Student: One tryptophan stands out on this target, an alpha/beta hydrolase (perhaps a single domain of it). It sits in a loop with two other tryptophans and several lysines. The binder is an 80-residue minibinder, and these are the starting sequences.
Target: MTHDKLDAIFDMQYALDQRIIDERGIEKTTEEWVRDLTVALEDEISEVRACVNWKWWKNPKPVDYDELRGEVIDLWHFLVSLSQKVGLTADDVYRVYCEKNAENHARQDGTSEKKGYEVNGRGCR
Starting binder: QSLFTKEELIQIAKDAYNTYSALLDKYGDDPNMFADIAEAKLLLFRTADELEMEGYIPLIDDDLPDEERAKAIYEALQAQ

Modelled complex:
Amino acid sequence: MTHDKLDAIFDMQYALDQRIIDERGIEKTTEEWVRDLTVALEDEISEVRACVNWKWWKNPKPVDYDELRGEVIDLWHFLVSLSQKVGLTADDVYRVYCEKNAENHARQDGTSEKKGYEVNGRGCR
Amino acid sequence: QSLFTKEELIQIAKDAYNTYSALLDKYGDDPNMFADIAEAKLLLFRTADELEMEGYIPLIDDDLPDEERAKAIYEALQAQ
């Protein structure tokens, strides 16, 4: 089993991005891609936030949770694009996520052996 | 407490609108310009939110499409 849903998502996003790049003749450095995709993420975060009643100075409106969920999927599109532009594969994402998740649990349990954690441990106990 | 005066916020918002409008007119369909257009829009909308919150402009309808919302903000700024 070498191809799962995350692999499929990465493949679909790569194909879409490459089609646009080829059709529009886009040439960008990695740094330009990171800047542009992080701005796209900022714009999309604003769309997600707009789906809920975050402006306390205005009257609340009914929340459309289907729209909210759709906007969250749009975040996934940009995040996958960004991941690929910085050289992450789906396998890299899974592997590094697992490593970070295990470390986060270790920090919650007080069993982390990381030096940065030991330094911050003066305030952690 | 605002980092900027009312007059400074109004000018920031006006400049952001003029940048947004000009980029849309010239480059609205150019995928290479998406980030620059979005940055101008975000600055306009964030500054307008602060102006509304302070009571310096009337409340603008958030449900308007982006271009109509931007125009409504600009008209409110011009009335100040």
Which residue is it, and what does the binder place there?

Tutor: It is target Trp57. In the starting model, Asp49 and Met53 on the binder's helix 2 lie against it, and Glu52 hydrogen-bonds to it. Glu52 also forms a salt bridge with target Lys58. The rest of helix 2 runs along target helices that mix charge with grease, including Arg35, Asp36, Val39 and Asp43. Every structure and every verdict on binding here comes from computation, not from an experiment.

Student: Take the mutant A35I/E39F. On binder helix 2, Ala35 touches target Asp36 and Val39, while Glu39 leans on Val39 and pairs its charge with target Arg35. What do these swaps do?

Tutor: This mutant is predicted to bind much more weakly, so the parent sequence stays as it is. The model finds no docked arrangement it can trust, which leaves no new contacts to read. Phe39 cannot offer Arg35 a negative charge, which may be part of the loss, but Ile35 arrived at the same time and the two can't be separated.

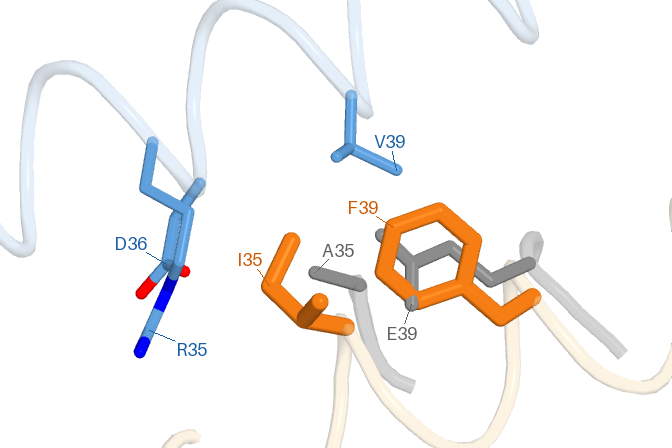
A35I/E39F near target Arg35, Asp36 and Val39, with old side chains gray, new ones orange and target residues blue. Dashes in these pictures mark polar contacts in a single prediction; the discussion ignores those that don't recur across predictions.

Student: Next, D61W/D66T. Binder Asp61, in the loop after helix 2, forms a salt bridge with target Lys61. Asp66, on helix 3, sits near target Glu47, so two negative charges face each other.

Tutor: The parent sequence is kept, because the double mutant is predicted to bind more weakly. Neither Trp61 nor Thr66 holds a lasting contact with the target, and binder Leu59 comes away from target Lys58. Removing the like charge at position 66 brings no visible benefit, and the contacts don't say which swap does the harm.

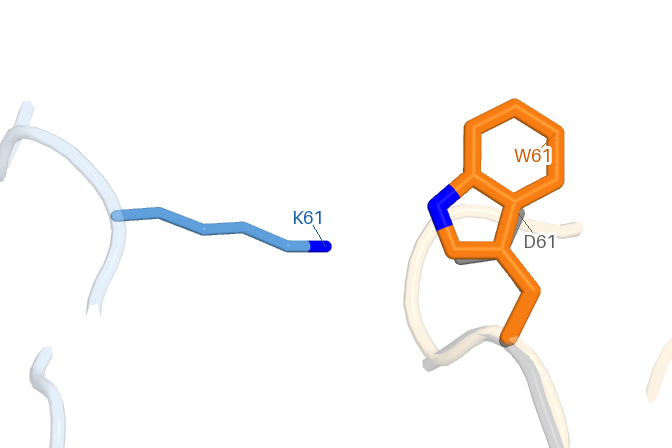
The D61W swap beside target Lys61.

Student: What about A35S by itself? Ala35 rests against target Asp36 and Val39.

Tutor: Predicted binding is about the same, and the parent sequence carries on unchanged. Ser35 touches target Arg35 and Val39 and hydrogen-bonds to Asp36, while the backbone of binder Pro31 gains a hydrogen bond to target Lys28. Serine is only slightly larger than alanine, which probably explains why it is tolerated.

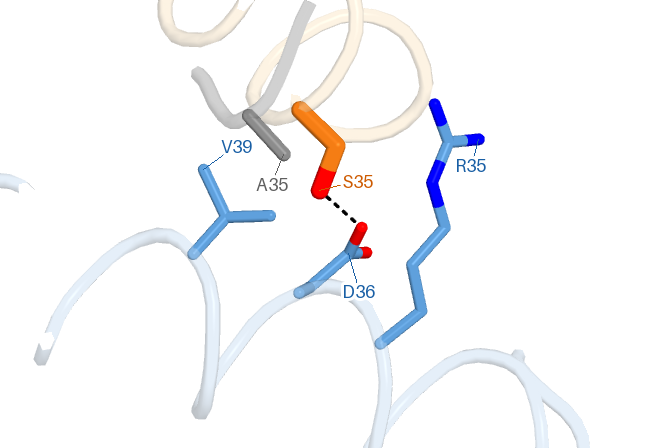
A35S beside target Arg35, Asp36 and Val39.

Student: Now D61W without its earlier partner. Again, Asp61 gives up its salt bridge with target Lys61.

Tutor: No real change is predicted in binding, so the parent sequence stands. Trp61 merely grazes Lys61, and binder Asp49 loses its packing against target Trp57. The Asp61 salt bridge therefore seems to count for little. By comparison, the weaker prediction for D61W/D66T seems to depend on Thr66, at least when Trp61 is also present.

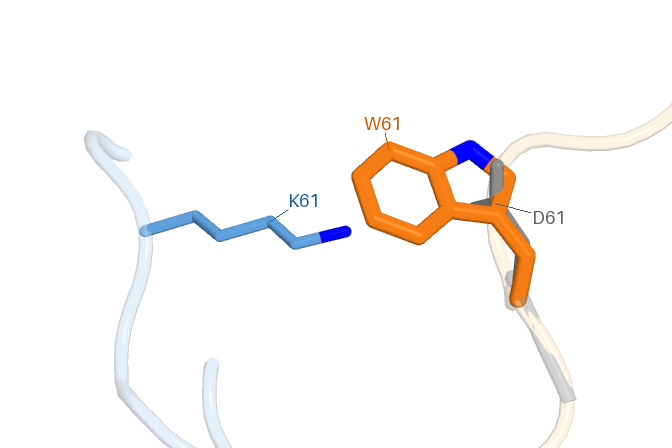
D61W, as a single swap, beside target Lys61.

Student: F34H is next. Phe34, on helix 2, lies against target Ala40.

Tutor: This one is predicted to bind about as well as the parent sequence, which is retained. His34 makes no lasting contact with the target, and binder Asp61 loses its salt bridge with target Lys61. Perhaps Phe34's small patch of packing contributes little in this parent.

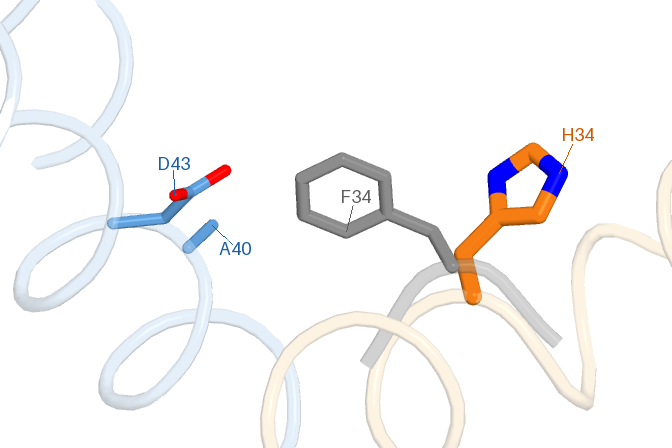
F34H near target Ala40 and Asp43.

Student: Then N32F/D63Y. Asn32, near the start of helix 2, just brushes target Ile26 and Lys28. Asp63, in the loop, forms a salt bridge with target Lys61.

Tutor: Binding is predicted to be weaker, and the parent sequence remains. Once more the model has no docked arrangement worth trusting, so the new side chains can't be interpreted. Tyr63 lacks the negative charge that Asp63 held toward Lys61, a possible factor, but Phe32 could equally be responsible.

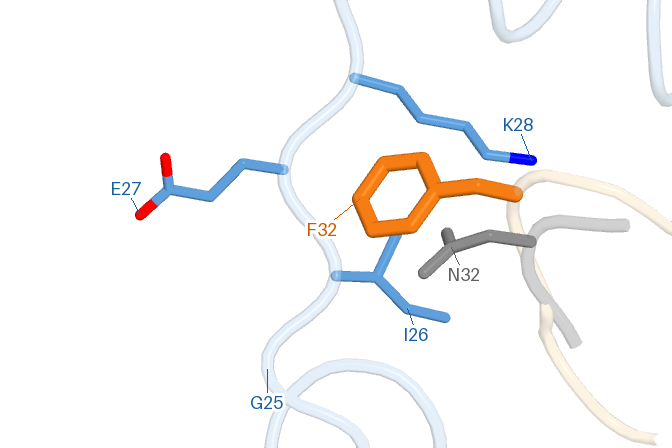
The N32F swap near target Gly25, Ile26, Glu27 and Lys28.

Student: Consider A40P/F45K. Both positions are on helix 2, and neither Ala40 nor Phe45 has a lasting contact with the target.

Tutor: The mutant is predicted to bind more tightly and becomes the parent sequence. Lys45 forms a salt bridge with target Glu47, whereas Pro40 still touches nothing for long. Nearby, Asn32 now rests on target Ile26, Phe34 on Asp43 and Asp49 on Trp54, though Arg46 loses its salt bridge with target Glu42. A positive charge facing Glu47 is a likely benefit, but the proline's share is unknown.

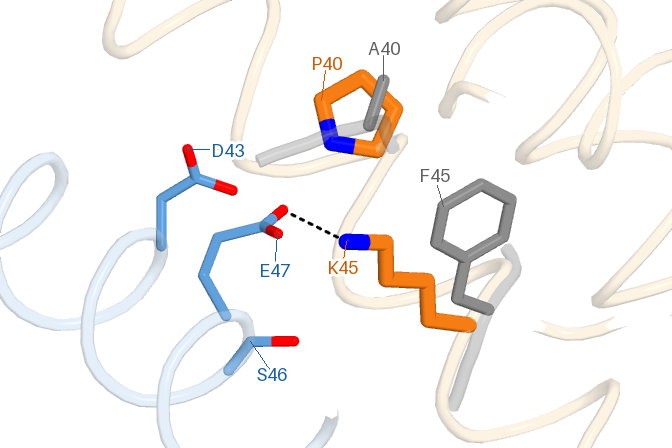
F45K and A40P near target Asp43, Ser46 and Glu47.

Student: A35S again, now in this new parent. Here Ala35 touches target Arg35, Asp36 and Val39.

Tutor: As before, predicted binding hardly moves, and the parent sequence is kept. Ser35 stays against Arg35 and Val39 and hydrogen-bonds to Asp36. Pro31's backbone gains a hydrogen bond to target Lys28 and Lys45 a salt bridge with target Asp43. Phe34 trades Asp43 for Val39, and Asn32 leaves Ile26. The small gains and losses appear to cancel.

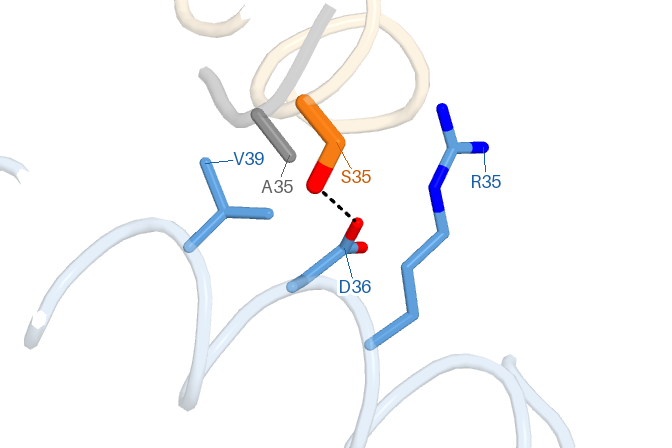
A35S in the A40P/F45K parent, beside target Arg35, Asp36 and Val39.

Student: The mutant P31Y/F34V changes two helix 2 residues. Pro31 covers target Arg24 and Ile26, and Phe34 lies against target Ala40 and Asp43.

Tutor: It is predicted to bind more weakly, so the parent sequence holds. Tyr31 keeps both of its neighbors and adds target Ile20, but Val34 has no lasting contact and Asn32 lets go of Ile26. Valine may be too small to cover what phenylalanine did. Still, F34H also lost its contact without a predicted penalty in the starting design, so the cause remains open.

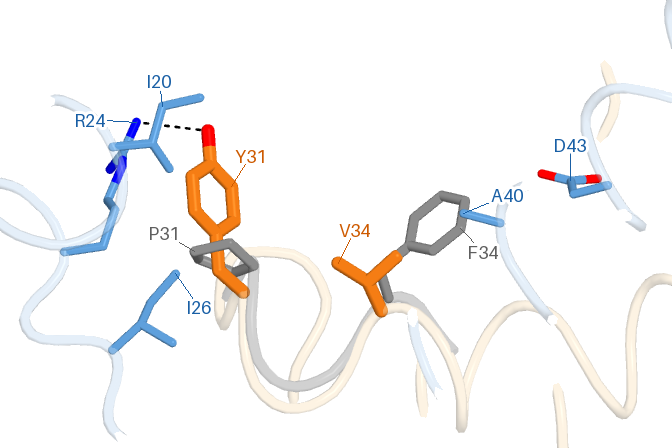
P31Y and F34V near target Ile20, Arg24, Ile26, Ala40 and Asp43.

Student: Now the loop, with L59A. Leu59 rests on target Lys58.

Tutor: Weaker binding is predicted, and the parent sequence is unchanged. Ala59 only skims Lys58. Other contacts go too: Pro31 with target Ile26, Asp49 with Trp57, and the packing of Asp62 on Lys58. Alanine is probably too short to cover the greasy part of the lysine side chain.

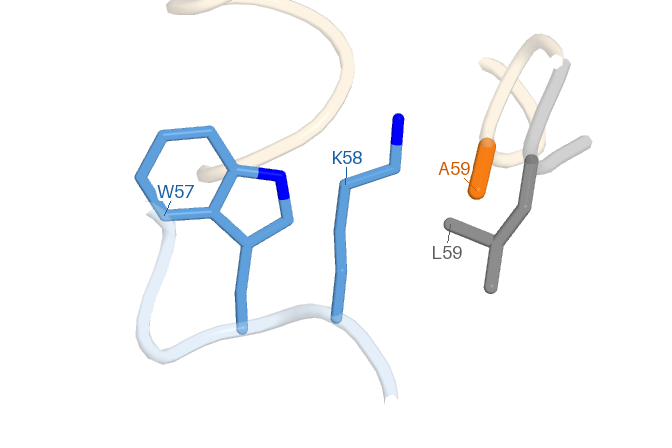
L59A near target Trp57 and Lys58.

Student: A35M puts a longer side chain where Ala35 touches target Arg35, Asp36 and Val39.

Tutor: Here the predicted binding is much weaker, and the parent sequence stays. Met35 reaches Asp36, Val39 and Ala40 but gives up Arg35. Meanwhile Asn32 leaves target Ile26 and Phe34 leaves Asp43. The extra bulk probably crowds a tight spot.

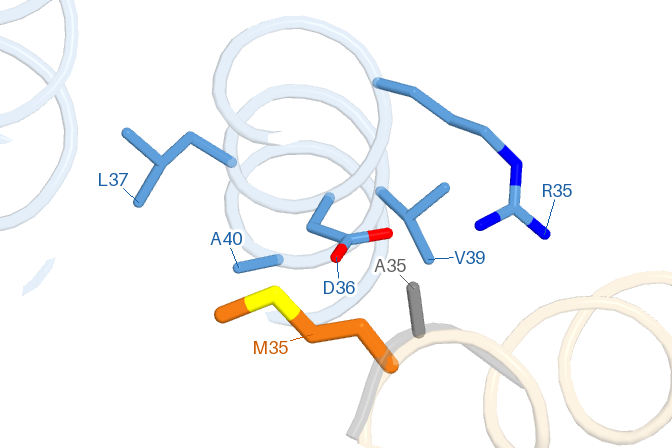
A35M near target Arg35, Asp36, Leu37, Val39 and Ala40.

Student: One helical turn along is A38I. Ala38 has only a glancing contact with target Val39.

Tutor: Tighter binding is predicted, and this mutant becomes the parent sequence. Ile38 lies firmly against target Val39 and Asp43. Pro31's backbone gains a hydrogen bond to target Lys28, and Glu52 now covers part of Trp57. Phe34 shifts from target Asp43 to Asp36, and Asn32 loses Ile26. Since this is a single swap, the gain belongs to it, probably because a larger greasy side chain covers Val39 better.

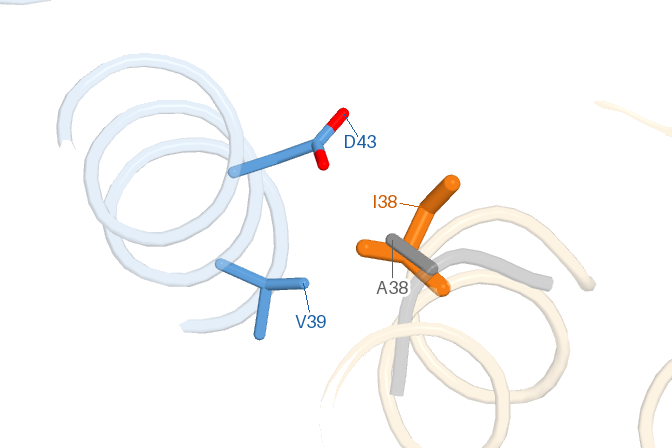
A38I beside target Val39 and Asp43.

Student: Back to the loop for L59V. Leu59 still rests on target Lys58.

Tutor: Predicted binding drops sharply, so the parent sequence is retained. Val59 does stay on Lys58, but Glu52 loses its hydrogen bond to target Trp57 and Asp62 its packing on Lys58. Lys45 gains a salt bridge with target Asp43. Valine is shorter than leucine, which may disturb these neighbors, though the contacts don't fully explain so large a loss.

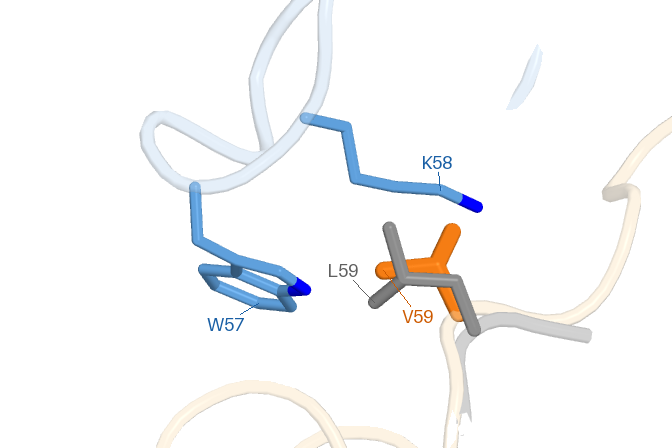
L59V near target Trp57 and Lys58.

Student: And A35Y? Ala35 touches target Arg35, Asp36 and Val39.

Tutor: The mutant is predicted to bind much more weakly than the parent sequence, which stays. Tyr35 keeps Asp36 and Val39 but not Arg35. Binder Asp36 loses its salt bridge with target Arg35, Phe34 leaves target Asp36, and Pro31's backbone loses its hydrogen bond to Lys28. A large ring seems to displace the neighbors here.

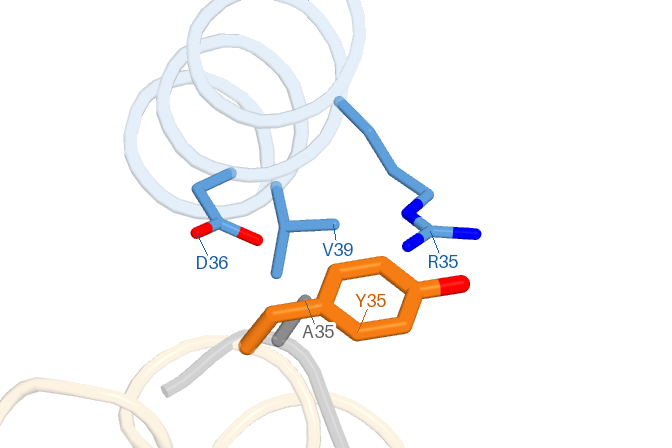
A35Y beside target Arg35, Asp36 and Val39.

Student: E52D keeps the charge. Glu52 hydrogen-bonds to target Trp57, lies against it, and forms a salt bridge with target Lys58.

Tutor: Even so, much weaker binding is predicted, and the parent sequence is kept. Asp52 preserves the hydrogen bond and the salt bridge but no longer covers Trp57. Asp49 also leaves Trp57, while Ile60's backbone hydrogen bond and Asp62's packing, both to Lys58, disappear. Lys45 gains a hydrogen bond to target Ser46. Aspartate is one carbon shorter, which likely costs the cover over the tryptophan.

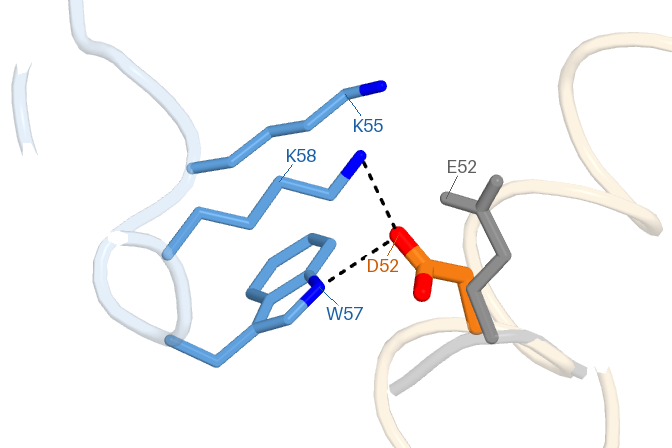
E52D near target Lys55, Trp57 and Lys58.

Student: M53Y is also on helix 2, where Met53 rests on target Trp56 and Trp57.

Tutor: It is predicted to bind more weakly, leaving the parent sequence in place. Tyr53 still lies against both tryptophans, but Asp49 and Glu52 lose their contacts with Trp57. The bulkier, stiffer ring may fit less easily among these neighbors than flexible methionine.

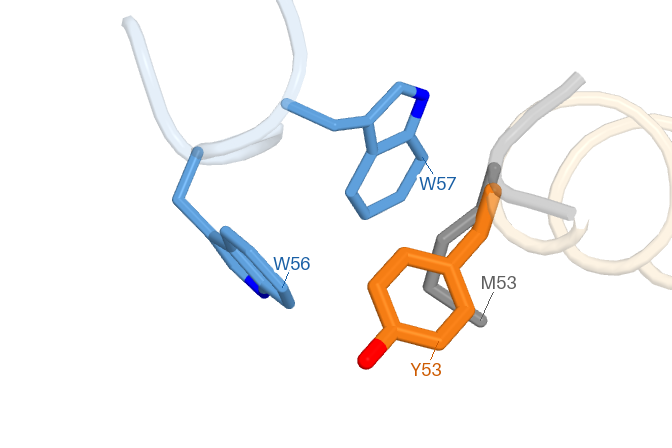
M53Y beside target Trp56 and Trp57.

Student: Consider D36T/P40A. Binder Asp36 forms a salt bridge with target Arg35, and Pro40 has no lasting contact.

Tutor: A large loss of binding is predicted, and the parent sequence stands. The model offers no trustworthy docked arrangement. Thr36 has no charge to pair with Arg35, a plausible cause, but Ala40 returned in the same mutant, so the blame can't be divided.

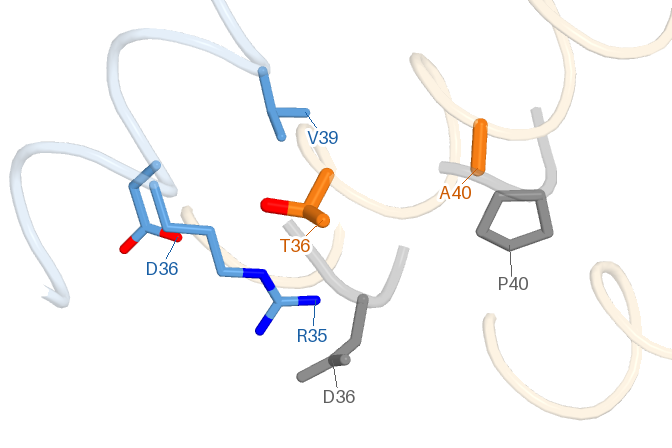
D36T/P40A laid onto the earlier design's pose, near target Arg35, Asp36 and Val39.

Student: Which sequence is the best overall?

Tutor: The one carrying A40P/F45K and A38I. It is predicted to bind much more tightly than the starting design.
Final binder: QSLFTKEELIQIAKDAYNTYSALLDKYGDDPNMFADIIEPKLLLKRTADELEMEGYIPLIDDDLPDEERAKAIYEALQAQ

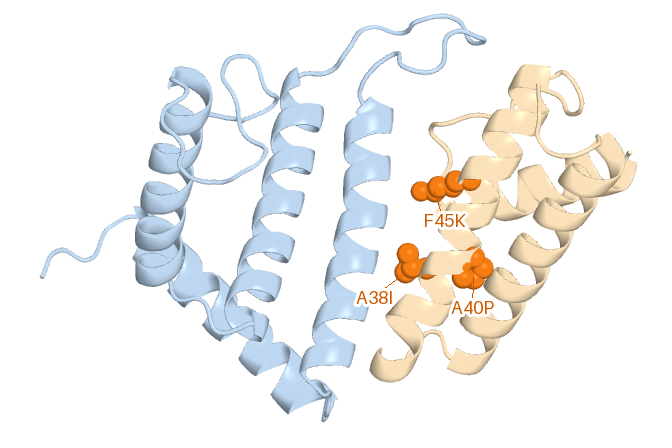
The whole final complex, target pale blue and binder pale orange, with the side chains that differ from the start as orange spheres.

Student: So what does this target want from a binder?

Tutor: The predictions favor a helix that meets two kinds of surface. Around target Trp57 and Lys58, they favor glutamate at binder position 52, methionine at 53 and leucine at 59; each replacement tried there is predicted to weaken binding, even the close relatives aspartate and valine. Along the target helices, position 35 should stay small: alanine and serine score alike, while methionine and tyrosine are predicted to cost a great deal. Position 38 is different, since isoleucine there gains cover over target Val39.

Charge should complement the target. Lysine at 45 suits target Glu47, though its benefit was seen only together with Pro40. Acids at 36 and 39 face target Arg35 and look worth keeping, but each was replaced only alongside another swap. The salt bridge from Asp61 seems dispensable. Less certain are positions 31, 32, 34, 63 and 66, where the losses came in pairs; Phe34 alone could become histidine without a predicted penalty in the starting design. What to avoid, then, is bulk at 35, shortened side chains at 52 and 59, and trust in a contact merely because it is present: Val59 and Tyr53 both keep theirs, yet both are predicted to bind more weakly.